# Mutations in a designed binder of D-glycerate 3-kinase

The target is D-glycerate 3-kinase, plant type, from Alphaproteobacteria.

Target sequence: MLSIDDFYFGKKDRNKLSKTASPLLATRGVPGTHDLQHLKKVLKIFFSKKKQSYLLPQFSKAEDDILKSKYHKLTFPYDIFILEGWCINYQGEPLVSLKKPINAMEKKLDKNLQWRKYVNKKSKEYFRAIYQKSNCSIFLKIPSFQYVFQYRKKQELGIPKNKRMTDSQLKHFISFYERITKNLLVSKHNKFDIEITIKPNHNYTTLKQNVS

Starting binder, the first parent: MKSLQLFPEGSSPDSEENKKKFAKFMKDFAKDMLKSYKKGESSSSVSIIFSNSEYTKLEKKAKKLLLKEIKKL

The predicted pose of the binder on its target:
């Protein structure tokens, strides 16, 4: 199983994106901060069924960059390719719905819609490249976006105290994920084959979907 | 987690041996996915992609096996 995060652009390429597309793209995470062409190349090898080894560069979140000396070794052919990502099954939204900011970050920092339009365009590209080729899609549905703050704050306790984000910094960080996360939670157009409903105490309930 | 090869090249996905390997793979994946999520290490979305159309027949079986294993957890 690979993560979409294994395909993050390195620092050089993200700095170029921040200057050419939107300053908000200096923050990795959203659609358009991953090297989709590289993922497409790996998928092309997967579908070819050709015997070959492939060295996938590792991305370090701690260094915020691609590691020159660390790789995932892939030994093709494979019968099954599994990809995880918080945004990989999001189909985007109509341009008219982008006009209204959903939070303070969009209202203050994305007044001209540059970031929203870029992220929405890239979301559609991810959907075509990944979701439309999927034989089975799974969604882990949180109760609402409000639980993202508490969940991330709990994860912050696992970081040394001098490196933790403040509550204000954390709210700003998660605001980059809000539009897509809320749309995934409420949209009937983003159909998943399997949906697992998460309760506030991290217990699970399963909803059957698309059993026909 | 890494992509896995389940079947020897040139073997039928319909053989009893390969059916058992597929079922075990899906069961182990469902357990590992939920375990990783409980630790805060999992993403909210997963896509499973088969390498060729002969495995498309296994889509309904994969979905049923995943639902069965998730319900146990």
């Amino acid at each position: 199983m690979l993560s979409i995060d294994d395909f993050y652009f390195g620092k050089k390429d993200r700095n170029k994106l921040s200057k050419t597309a939107s300053p908000l793209l200096a923050t990795r995470g959203v659609p358009g901060t991953h090297d989709l062409q590289h993922l497409k190349k790996v998928l092309k090898i997967f579908f070819s069924k050709k015997k070959q080894s492939y060295l996938l560069p590792q991305f370090s979140k701690a260094e915020d960059d691609i590691l020159k000396s660390k790789y995932h070794k892939l030994t093709f052919p494979y019968d099954i390719f599994i990809l995880e990502g918080w945004c990989i099954n999001y189909q985007g939204e109509p341009l008219v719905s982008l006009k209204k900011p959903i939070n303070a970050m969009e209202k203050k920092l994305d007044k001209n819609l540059q970031w929203r339009k870029y992220v929405n365009k890239k979301s559609k590209e991810y959907f075509r490249a990944i979701y439309q080729k999927s034989n089975c899609s799974i969604f882990l549905k949180i109760p609402s976006f409000q639980y993202v703050f508490q969940y991330r704050k709990k994860q912050e306790l696992g970081i040394p105290k001098n490196k933790r984000m403040t509550d204000s910094q954390l709210k700003h960080f998660i605001s980059f994920y809000e539009r897509i996360t809320k749309n995934l939670l409420v949209s009937k157009h983003n159909k998943f084959d399997i949906e697992i409903t998460i309760k506030p105490n991290h217990n699970y309930t399963t909803l059957k979907q698309n059993v026909s | 987690m890494k992509s896995l090869q389940l079947f020897p090249e040139g073997s039928s996905p319909d053989s009893e041996e390969n059916k058992k390997k597929f079922a075990k793979f899906m069961k182990d994946f469902a357990k590992d996915m939920l375990k990783s999520y409980k630790k805060g290490e999992s993403s909210s979305s997963v896509s499973i992609i088969f390498s060729n159309s002969e495995y498309t027949k296994l889509e309904k079986k994969a979905k049923k096996l995943l639902l069965k294993e998730i319900k146990k957890l």

Every structure and every verdict on binding below comes from computer prediction; nothing here has been measured in the laboratory.

## Leucine 34 to tyrosine, with phenylalanine 50 to glycine

Does the candidate with leucine 34 to tyrosine and phenylalanine 50 to glycine still hold onto the target as well as the parent?

Prediction: No, it holds on less well, and the parent stays as it is. In the parent, Leu34 on the binder's first helix packs on the target's Tyr204 and hydrogen-bonds to it through its backbone. Tyr34 loses both and only grazes Thr205. Binder Phe50, in a loop, packs on the target's Ile80 and Asn135; Gly50 keeps just the backbone hydrogen bond to Asn135. Glycine has no side chain to cover Ile80, which may contribute, but the two mutations are not separated.

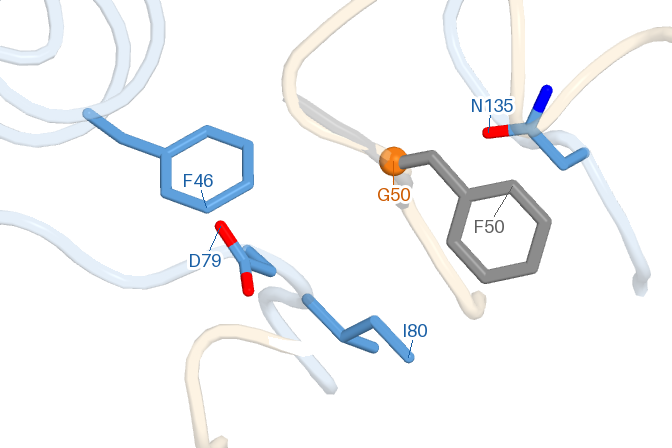
Phenylalanine 50 to glycine, with the old side chain in gray, the new residue in orange and the target's Phe46, Asp79, Ile80 and Asn135 in blue. In every panel, a dashed line is a polar contact in that particular model; a bond that most other predictions lack is treated as absent in the text.

## Tyrosine 37 to leucine, with valine 46 to isoleucine

Would you be able to tell whether tyrosine 37 to leucine plus valine 46 to isoleucine damages the interface between this binder and the target?

Prediction: No, binding likely holds at about the same level, and the parent is kept. On the first helix, Tyr37 packs on the target's Leu140 and Ile198; Leu37 packs on Leu140 and Ile196. In the binder's central strand, residue 46 keeps its backbone pairing with the target's Ile138, while its side chain moves from Ile138 to Met1 and Glu84. Both replacements are hydrophobic and still find partners, which probably explains the small effect.

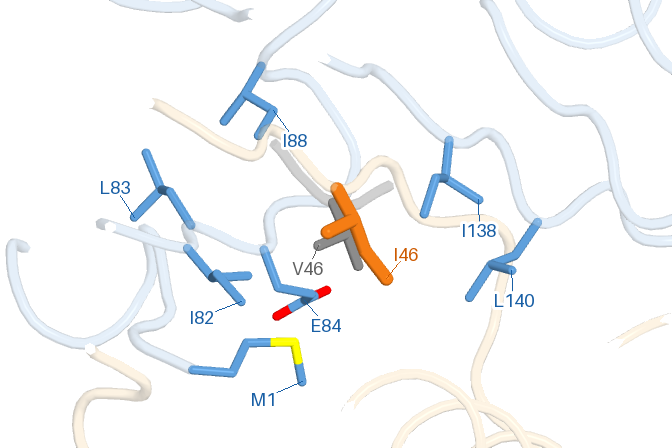
Valine 46 to isoleucine, near the target's Met1, Ile82, Glu84, Ile138 and Leu140.

## Tyrosine 37 to phenylalanine, with serine 45 to phenylalanine

In what direction, if any, would tyrosine 37 to phenylalanine and serine 45 to phenylalanine move binding to the target?

Prediction: Upward. This candidate becomes the parent, carrying both mutations forward. Phe37 still packs on the target's Leu140 and Ile198 and adds Lys141, Ile196 and Tyr204. In the central strand, Ser45 pairs with the target's Gly85 through its backbone and hydrogen-bonds to Asn89. Phe45 keeps the pairing, gives up that hydrogen bond, and packs on Ile88, Asn89, Phe139 and Leu184. The added hydrophobic contact is a likely reason, though the gain cannot be assigned to either mutation alone.

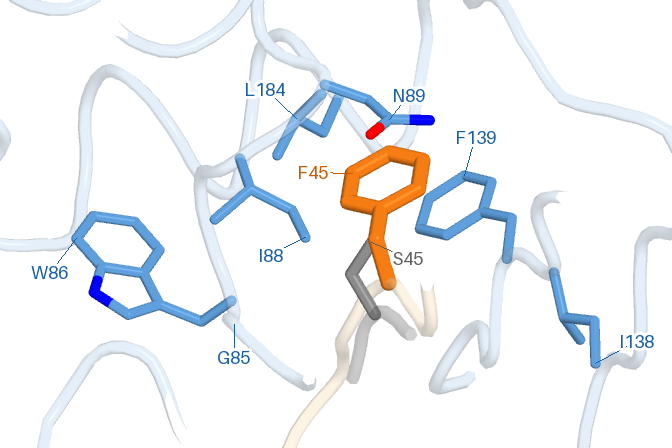
Serine 45 to phenylalanine, beside the target's Gly85, Ile88, Asn89, Phe139 and Leu184.

## Phenylalanine 25 to tryptophan, with serine 51 to tyrosine

Suppose phenylalanine 25 to tryptophan and serine 51 to tyrosine were present. Would this binder become a poorer binder of the target?

Prediction: Yes, a much poorer one, so the parent remains. The binder's whole placement shifts. Trp25, on the first helix, still packs on the target's Ile80 and Ile82, as Phe25 does. Ser51, in the loop after the central strand, packs on Phe46, Lys49 and Asp79 and pairs with Asp79 through its backbone; Tyr51 loses all of this and sits against Ile80 and Asn135 instead. Tyrosine's bulk may not suit serine's old place, but the wider tryptophan could also be involved.

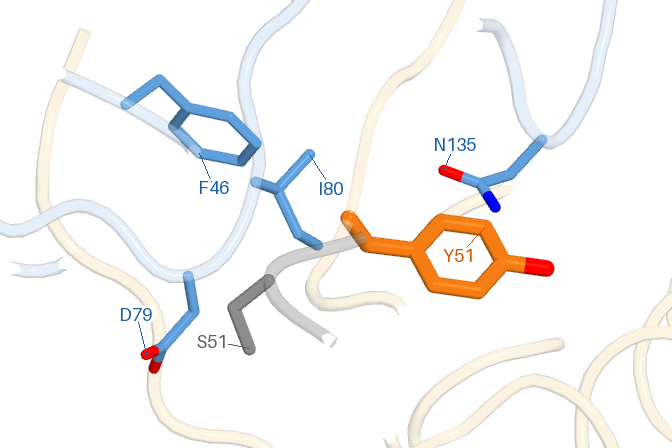
Serine 51 to tyrosine, with the old binder laid onto the new pose and the target's Phe46, Asp79, Ile80 and Asn135 shown.

## Valine 46 to leucine, with isoleucine 48 to tyrosine

Does the candidate with valine 46 to leucine and isoleucine 48 to tyrosine gain or lose affinity for the target?

Prediction: It loses affinity, by a large margin, and the parent stands. In the parent, the backbone of Val46 pairs with the target's Ile138, and that of Ile48 with Asn135 and Cys136. In the candidate, Leu46 pairs with Gly85, previously the partner of residue 45, and Tyr48 pairs with Leu83, previously the partner of residue 47. The central strand has slipped against the target, and Phe37 loses its contacts with Lys141, Ile196 and Tyr204. This misplacement is the likeliest reason; which mutation causes it is unresolved.

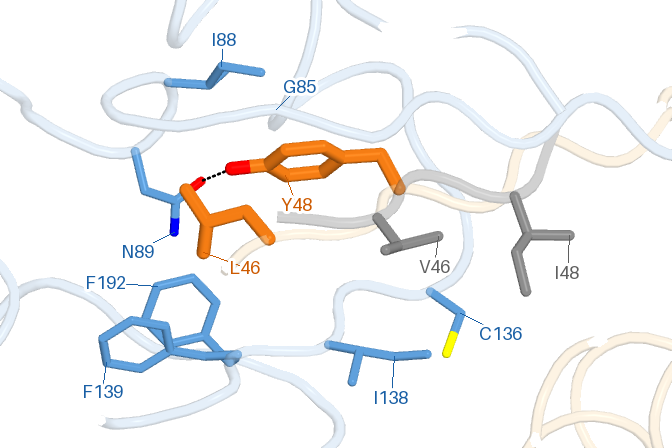
Isoleucine 48 to tyrosine and valine 46 to leucine, with the old binder laid onto the new pose and the target's Gly85, Ile88, Cys136, Ile138 and Phe139 shown.

## Lysine 2 to arginine

Does the lysine 2 to arginine candidate still hold onto the target as well as the parent?

Prediction: Yes, about equally well, and the parent is unchanged. Near the start of the binder, Lys2 has only marginal contact with the target's Met1, and so does Arg2. Both side chains are positively charged, so little changes chemically. Phe37 loses its contact with the target's Tyr204, without a visible cost in the prediction.

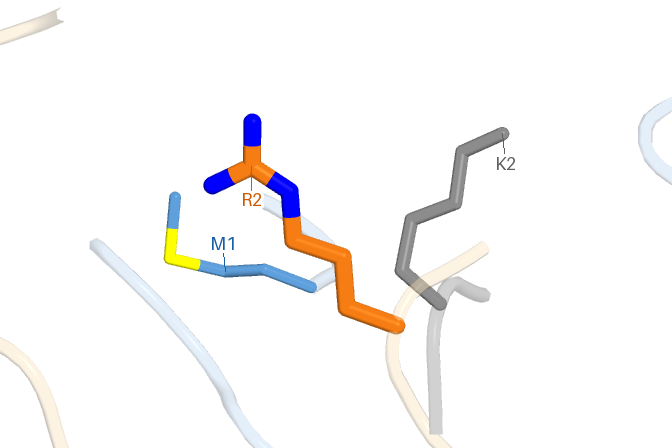
Lysine 2 to arginine, near the target's Met1.

## Phenylalanine 45 to isoleucine

Would you be able to tell whether phenylalanine 45 to isoleucine damages the interface?

Prediction: No, binding likely holds, and the parent keeps Phe45. Ile45 retains the backbone pairing with the target's Gly85 and the packing on Ile88, Asn89, Phe139 and Leu184, and also reaches Phe192. Isoleucine is not aromatic but is still hydrophobic, which probably lets it serve in the same place. Small losses elsewhere, including Phe37's contact with the target's Ile196, do not alter the verdict.

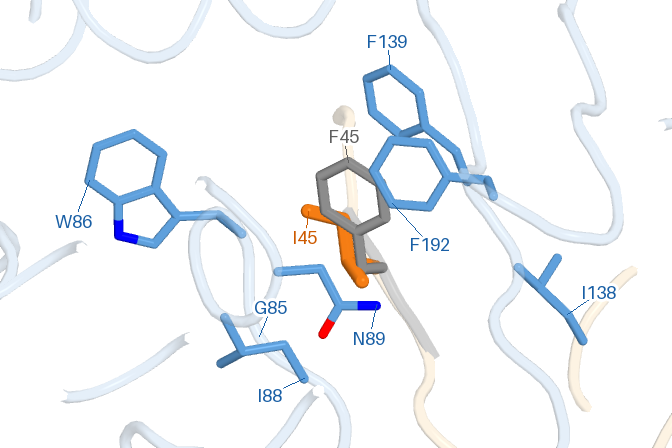
Phenylalanine 45 to isoleucine, beside the target's Gly85, Ile88, Asn89, Phe139 and Phe192.

## Serine 3 to tyrosine, with tyrosine 55 to histidine

In what direction, if any, would serine 3 to tyrosine and tyrosine 55 to histidine move binding to the target?

Prediction: No clear direction; it stays put, as does the parent. Ser3, in the short first strand, packs on the target's Tyr78, whereas Tyr3 has only slight contact with Ile80. On the second helix, Tyr55 packs on and hydrogen-bonds to Asp79; His55 loses both and sits loosely near Asn135. Binder Glu59 also gives up its hydrogen bond to Asn135. With so much lost and nothing clear gained, the contacts do not explain the even result.

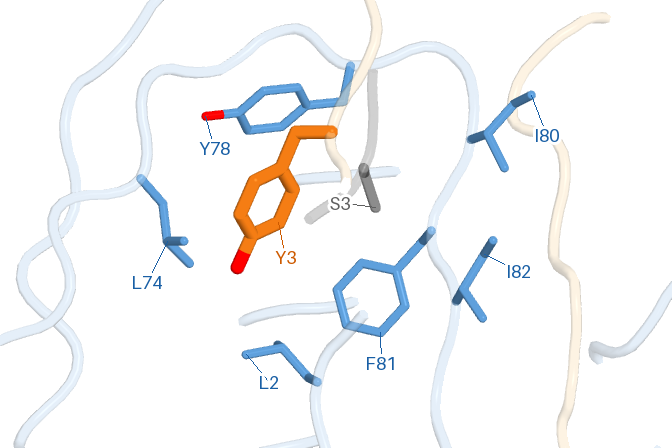
Serine 3 to tyrosine, near the target's Leu74, Tyr78, Ile80 and Phe81.

## Serine 43 to arginine, with isoleucine 49 to glutamate

Suppose serine 43 to arginine and isoleucine 49 to glutamate were present. Would this binder become a poorer binder?

Prediction: Yes, a far poorer one, and the parent is retained. Ile49, at the end of the central strand, packs on the target's Phe46, Phe47, Phe81 and Lys133. Glu49 keeps the backbone pairing with Phe81 but packs only on Phe46 and Ser134, with a hydrogen bond to the backbone of Asn135. Ser43 hydrogen-bonds to the backbone of Leu140 and Ile142; Arg43 loses those bonds and lies near the target's Arg152, which has the same charge. A charged glutamate among phenylalanines is a plausible cause, though Arg43 may share the blame.

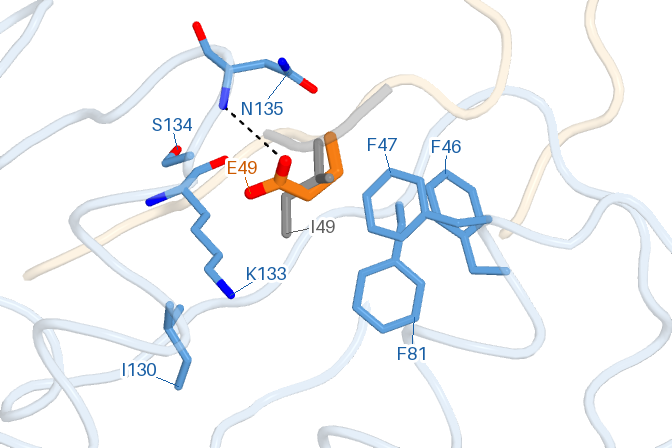
Isoleucine 49 to glutamate, near the target's Phe46, Phe47, Phe81, Lys133 and Asn135.

## Phenylalanine 45 to valine, with isoleucine 48 to leucine

Does the candidate with phenylalanine 45 to valine and isoleucine 48 to leucine gain or lose affinity for the target?

Prediction: It loses affinity, and the parent stays. Val45 still pairs with the target's Gly85 but no longer packs on Ile88, Asn89 or Leu184. Leu48 trades its backbone pairing with Asn135 and Cys136 for pairing with Leu83, and its packing on Ile82 and Cys136 for contacts that include Ile88 and Ile130. The binder's placement shifts, and that lost alignment probably matters most. Neither mutation can be singled out.

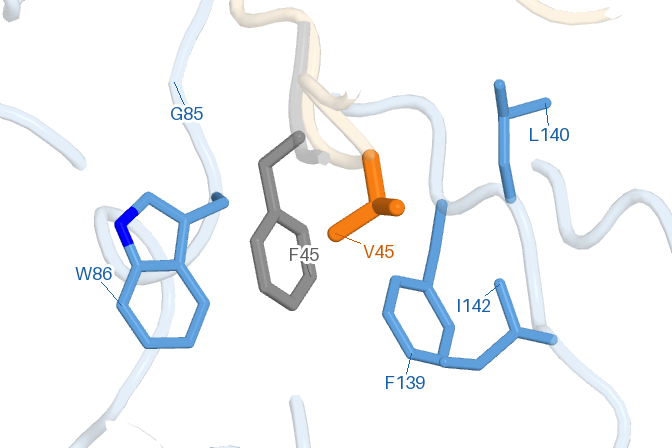
Phenylalanine 45 to valine, with the old binder laid onto the new pose and the target's Gly85, Trp86, Phe139 and Leu140 shown.

## Phenylalanine 45 to glutamine

Does the phenylalanine 45 to glutamine candidate still hold onto the target as well as the parent?

Prediction: Yes, about as well, and the parent keeps Phe45. Gln45 preserves the backbone pairing with the target's Gly85. It gives up the packing on Ile88 and Leu184 but touches Trp86, Cys87, Asn89, Phe139 and Phe192, and its side chain hydrogen-bonds to the backbone of Ile88 and Asn89. Those polar bonds may make up for the lost hydrophobic contact.

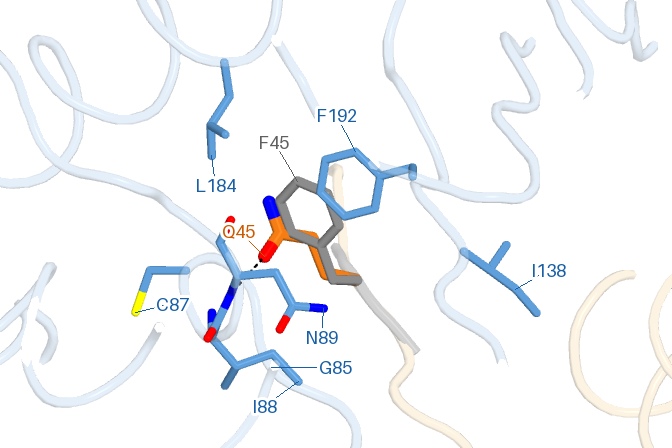
Phenylalanine 45 to glutamine, beside the target's Gly85, Ile88, Asn89, Leu184 and Phe192.

## Serine 3 to leucine

Would you be able to tell whether serine 3 to leucine damages the interface?

Prediction: No, it likely benefits binding, and Leu3 joins the parent. Ser3 touches only the target's Tyr78. Leu3 packs on Phe46, Leu74, Tyr78 and Phe81, a hydrophobic side chain meeting largely hydrophobic neighbors, which is the probable source of the gain. Backbone pairing also extends along the binder's first strand, from Lys2 to the target's Ile82 and from Leu4 to Ile80. As the only mutation made here, serine 3 to leucine accounts for the predicted improvement.

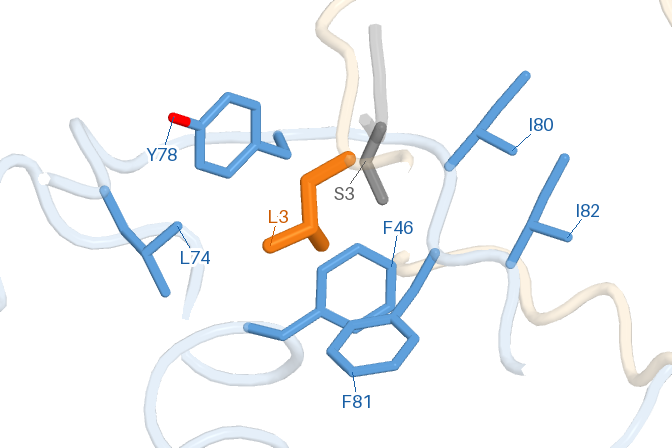
Serine 3 to leucine, with the target's Phe46, Leu74, Tyr78 and Phe81.

## Leucine 4 to isoleucine, with serine 43 to isoleucine

In what direction, if any, would leucine 4 to isoleucine and serine 43 to isoleucine move binding to the target?

Prediction: No direction; it stays about level, and the parent is unchanged. Ile4 keeps the backbone pairing with the target's Asp79 and Ile80, still packs on Ile80, and adds Ile82. Ile43 loses serine's hydrogen bonds to the backbone of Leu140 and Ile142 but packs on Trp86, Phe139, Leu184 and Leu185. New hydrophobic contact may offset the lost polar bonds.

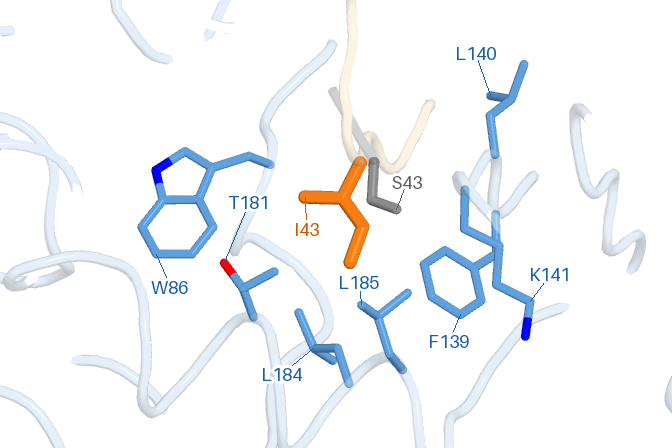
Serine 43 to isoleucine, near the target's Trp86, Phe139, Leu140, Leu184 and Leu185.

## Lysine 2 to tryptophan, with serine 51 to proline

Suppose lysine 2 to tryptophan and serine 51 to proline were present. Would this binder become a poorer binder?

Prediction: No, a better one, and both mutations enter the parent. Trp2 has the same partners as Lys2: it packs on the target's Met1 and Ile82 and pairs with Ile82 through its backbone. Pro51 loses serine's backbone pairing with Asp79 but packs on Phe46, Lys49 and Asp79. Binder Gln5 moves its side-chain hydrogen bond from the backbone of Asp79 to that of Thr75 and Pro77. Tryptophan's larger hydrophobic surface may help, but the contacts do not settle how the two mutations share the gain.

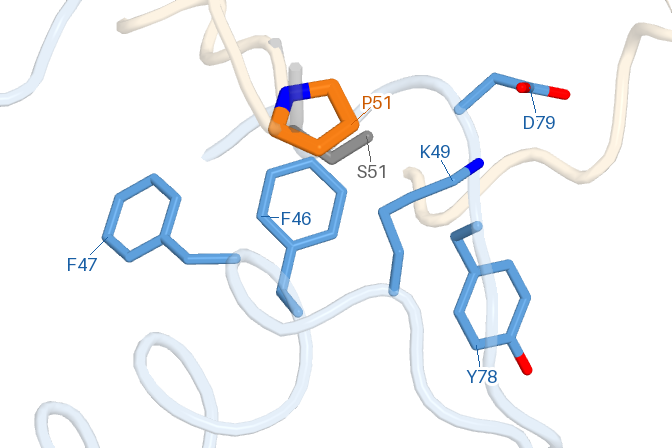
Serine 51 to proline, with the target's Phe46, Lys49, Tyr78 and Asp79.

## Leucine 73 to asparagine

Does the leucine 73 to asparagine candidate gain or lose affinity for the target?

Prediction: Neither; affinity is about unchanged, and so is the parent. Leu73 is the binder's last residue and has no steady contact with the target. Asn73 does rest on the target's Tyr204, yet this adds nothing noticeable. A single contact at the chain's end probably counts for little.

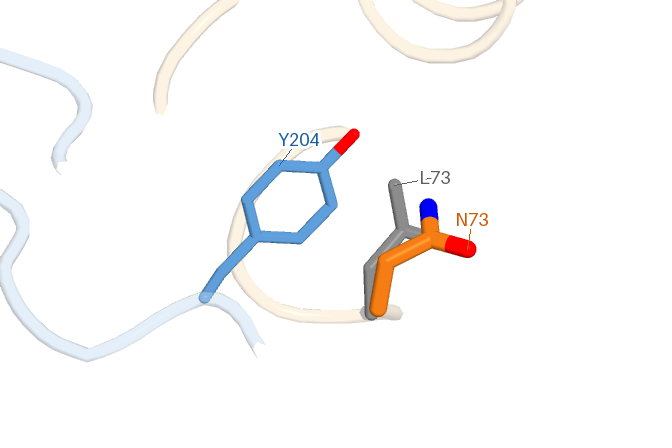
Leucine 73 to asparagine, near the target's Tyr204.

## Phenylalanine 45 to tyrosine, with leucine 67 to glutamate

Does the candidate with phenylalanine 45 to tyrosine and leucine 67 to glutamate still hold onto the target as well as the parent?

Prediction: Yes, about as well, and the parent is kept. Tyr45 retains all of Phe45's partners, adds the target's Trp86, and both packs on and hydrogen-bonds to Asn190. On the second helix, Leu67 packs on Ile194 and Leu207; Glu67 exchanges that for a salt bridge with Lys208, and the binder's Ile70 loses Leu207. Gains and losses may cancel, but the pair hides each mutation's own effect.

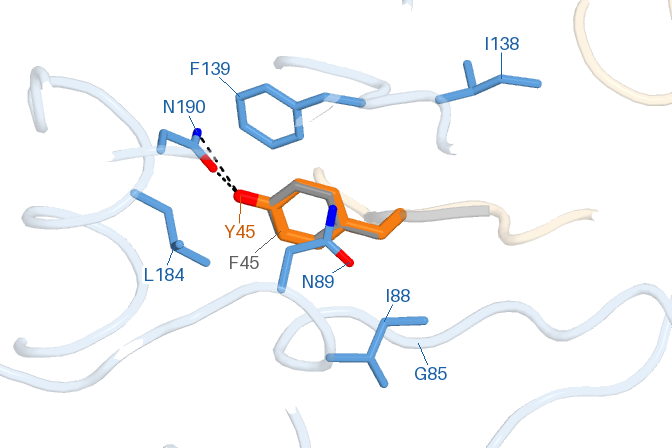
Phenylalanine 45 to tyrosine, beside the target's Ile88, Asn89, Phe139, Leu184 and Asn190.

## Leucine 4 to glutamine, with asparagine 52 to aspartate

Would you be able to tell whether leucine 4 to glutamine plus asparagine 52 to aspartate damages the interface?

Prediction: No, binding likely holds, and the parent stays as it is. Gln4 loses leucine's packing on the target's Ile80 but keeps the backbone pairing with Asp79 and Ile80, which may be the more important part. Residue 52, in the loop after the central strand, is only marginally in contact with Lys49 as either asparagine or aspartate.

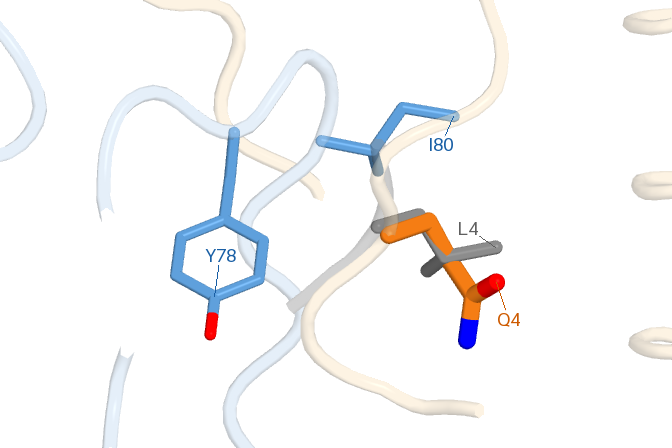
Leucine 4 to glutamine, near the target's Tyr78 and Ile80.

## The final parent

The best design overall is the last parent, with Trp2, Leu3, Phe37, Phe45 and Pro51. It is predicted to bind far better than the starting binder.

Final binder sequence: MWLLQLFPEGSSPDSEENKKKFAKFMKDFAKDMLKSFKKGESSSFVSIIFPNSEYTKLEKKAKKLLLKEIKKL

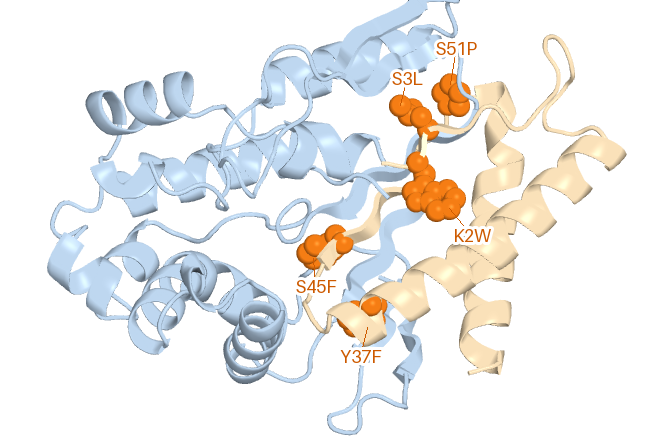
The whole final complex, with the target in pale blue, the binder in pale orange and the side chains that differ from the start as orange spheres.

## What this target wants from a binder

The predictions favor a central binder strand, residues 44 to 49, that pairs with target strands on both sides: Phe81 to Gly85 on one, Asn135 to Leu140 on the other. Keeping that alignment comes first. Both candidates that change Ile48 slip out of it and are predicted to bind worse, though each carries a second mutation. Isoleucine is the safer choice there. Position 49 faces Phe46, Phe47 and Phe81 and calls for a hydrophobic side chain; glutamate was tried only alongside arginine 43, and that pair is predicted to do far worse.

Position 45 is more forgiving. Phenylalanine arrives in an improving pair, while isoleucine and glutamine alone, and tyrosine in a pair, are predicted to do about as well. A side chain that reaches the region around Asn89 and Phe139 seems to be enough, and it need not be aromatic.

In the first strand, position 3 gives the clearest lesson: leucine, tested alone, improves the prediction, probably by covering the patch formed by Leu74, Tyr78 and Phe81, whereas tyrosine, tested in a pair, brings no gain. Position 4 tolerates change while its backbone pairing survives. Tryptophan 2 and proline 51 are favored together, with their separate shares unknown. Tyrosine at position 51 is best avoided, with the caution that it was tried only beside tryptophan 25.

On the helices, position 37 suits a hydrophobic side chain against Leu140 and Ile196. Leucine 34 and the nearby loop residue phenylalanine 50 are better left alone, since changing them together lowers the predicted binding. The chain's far end, at position 73, offers little to gain.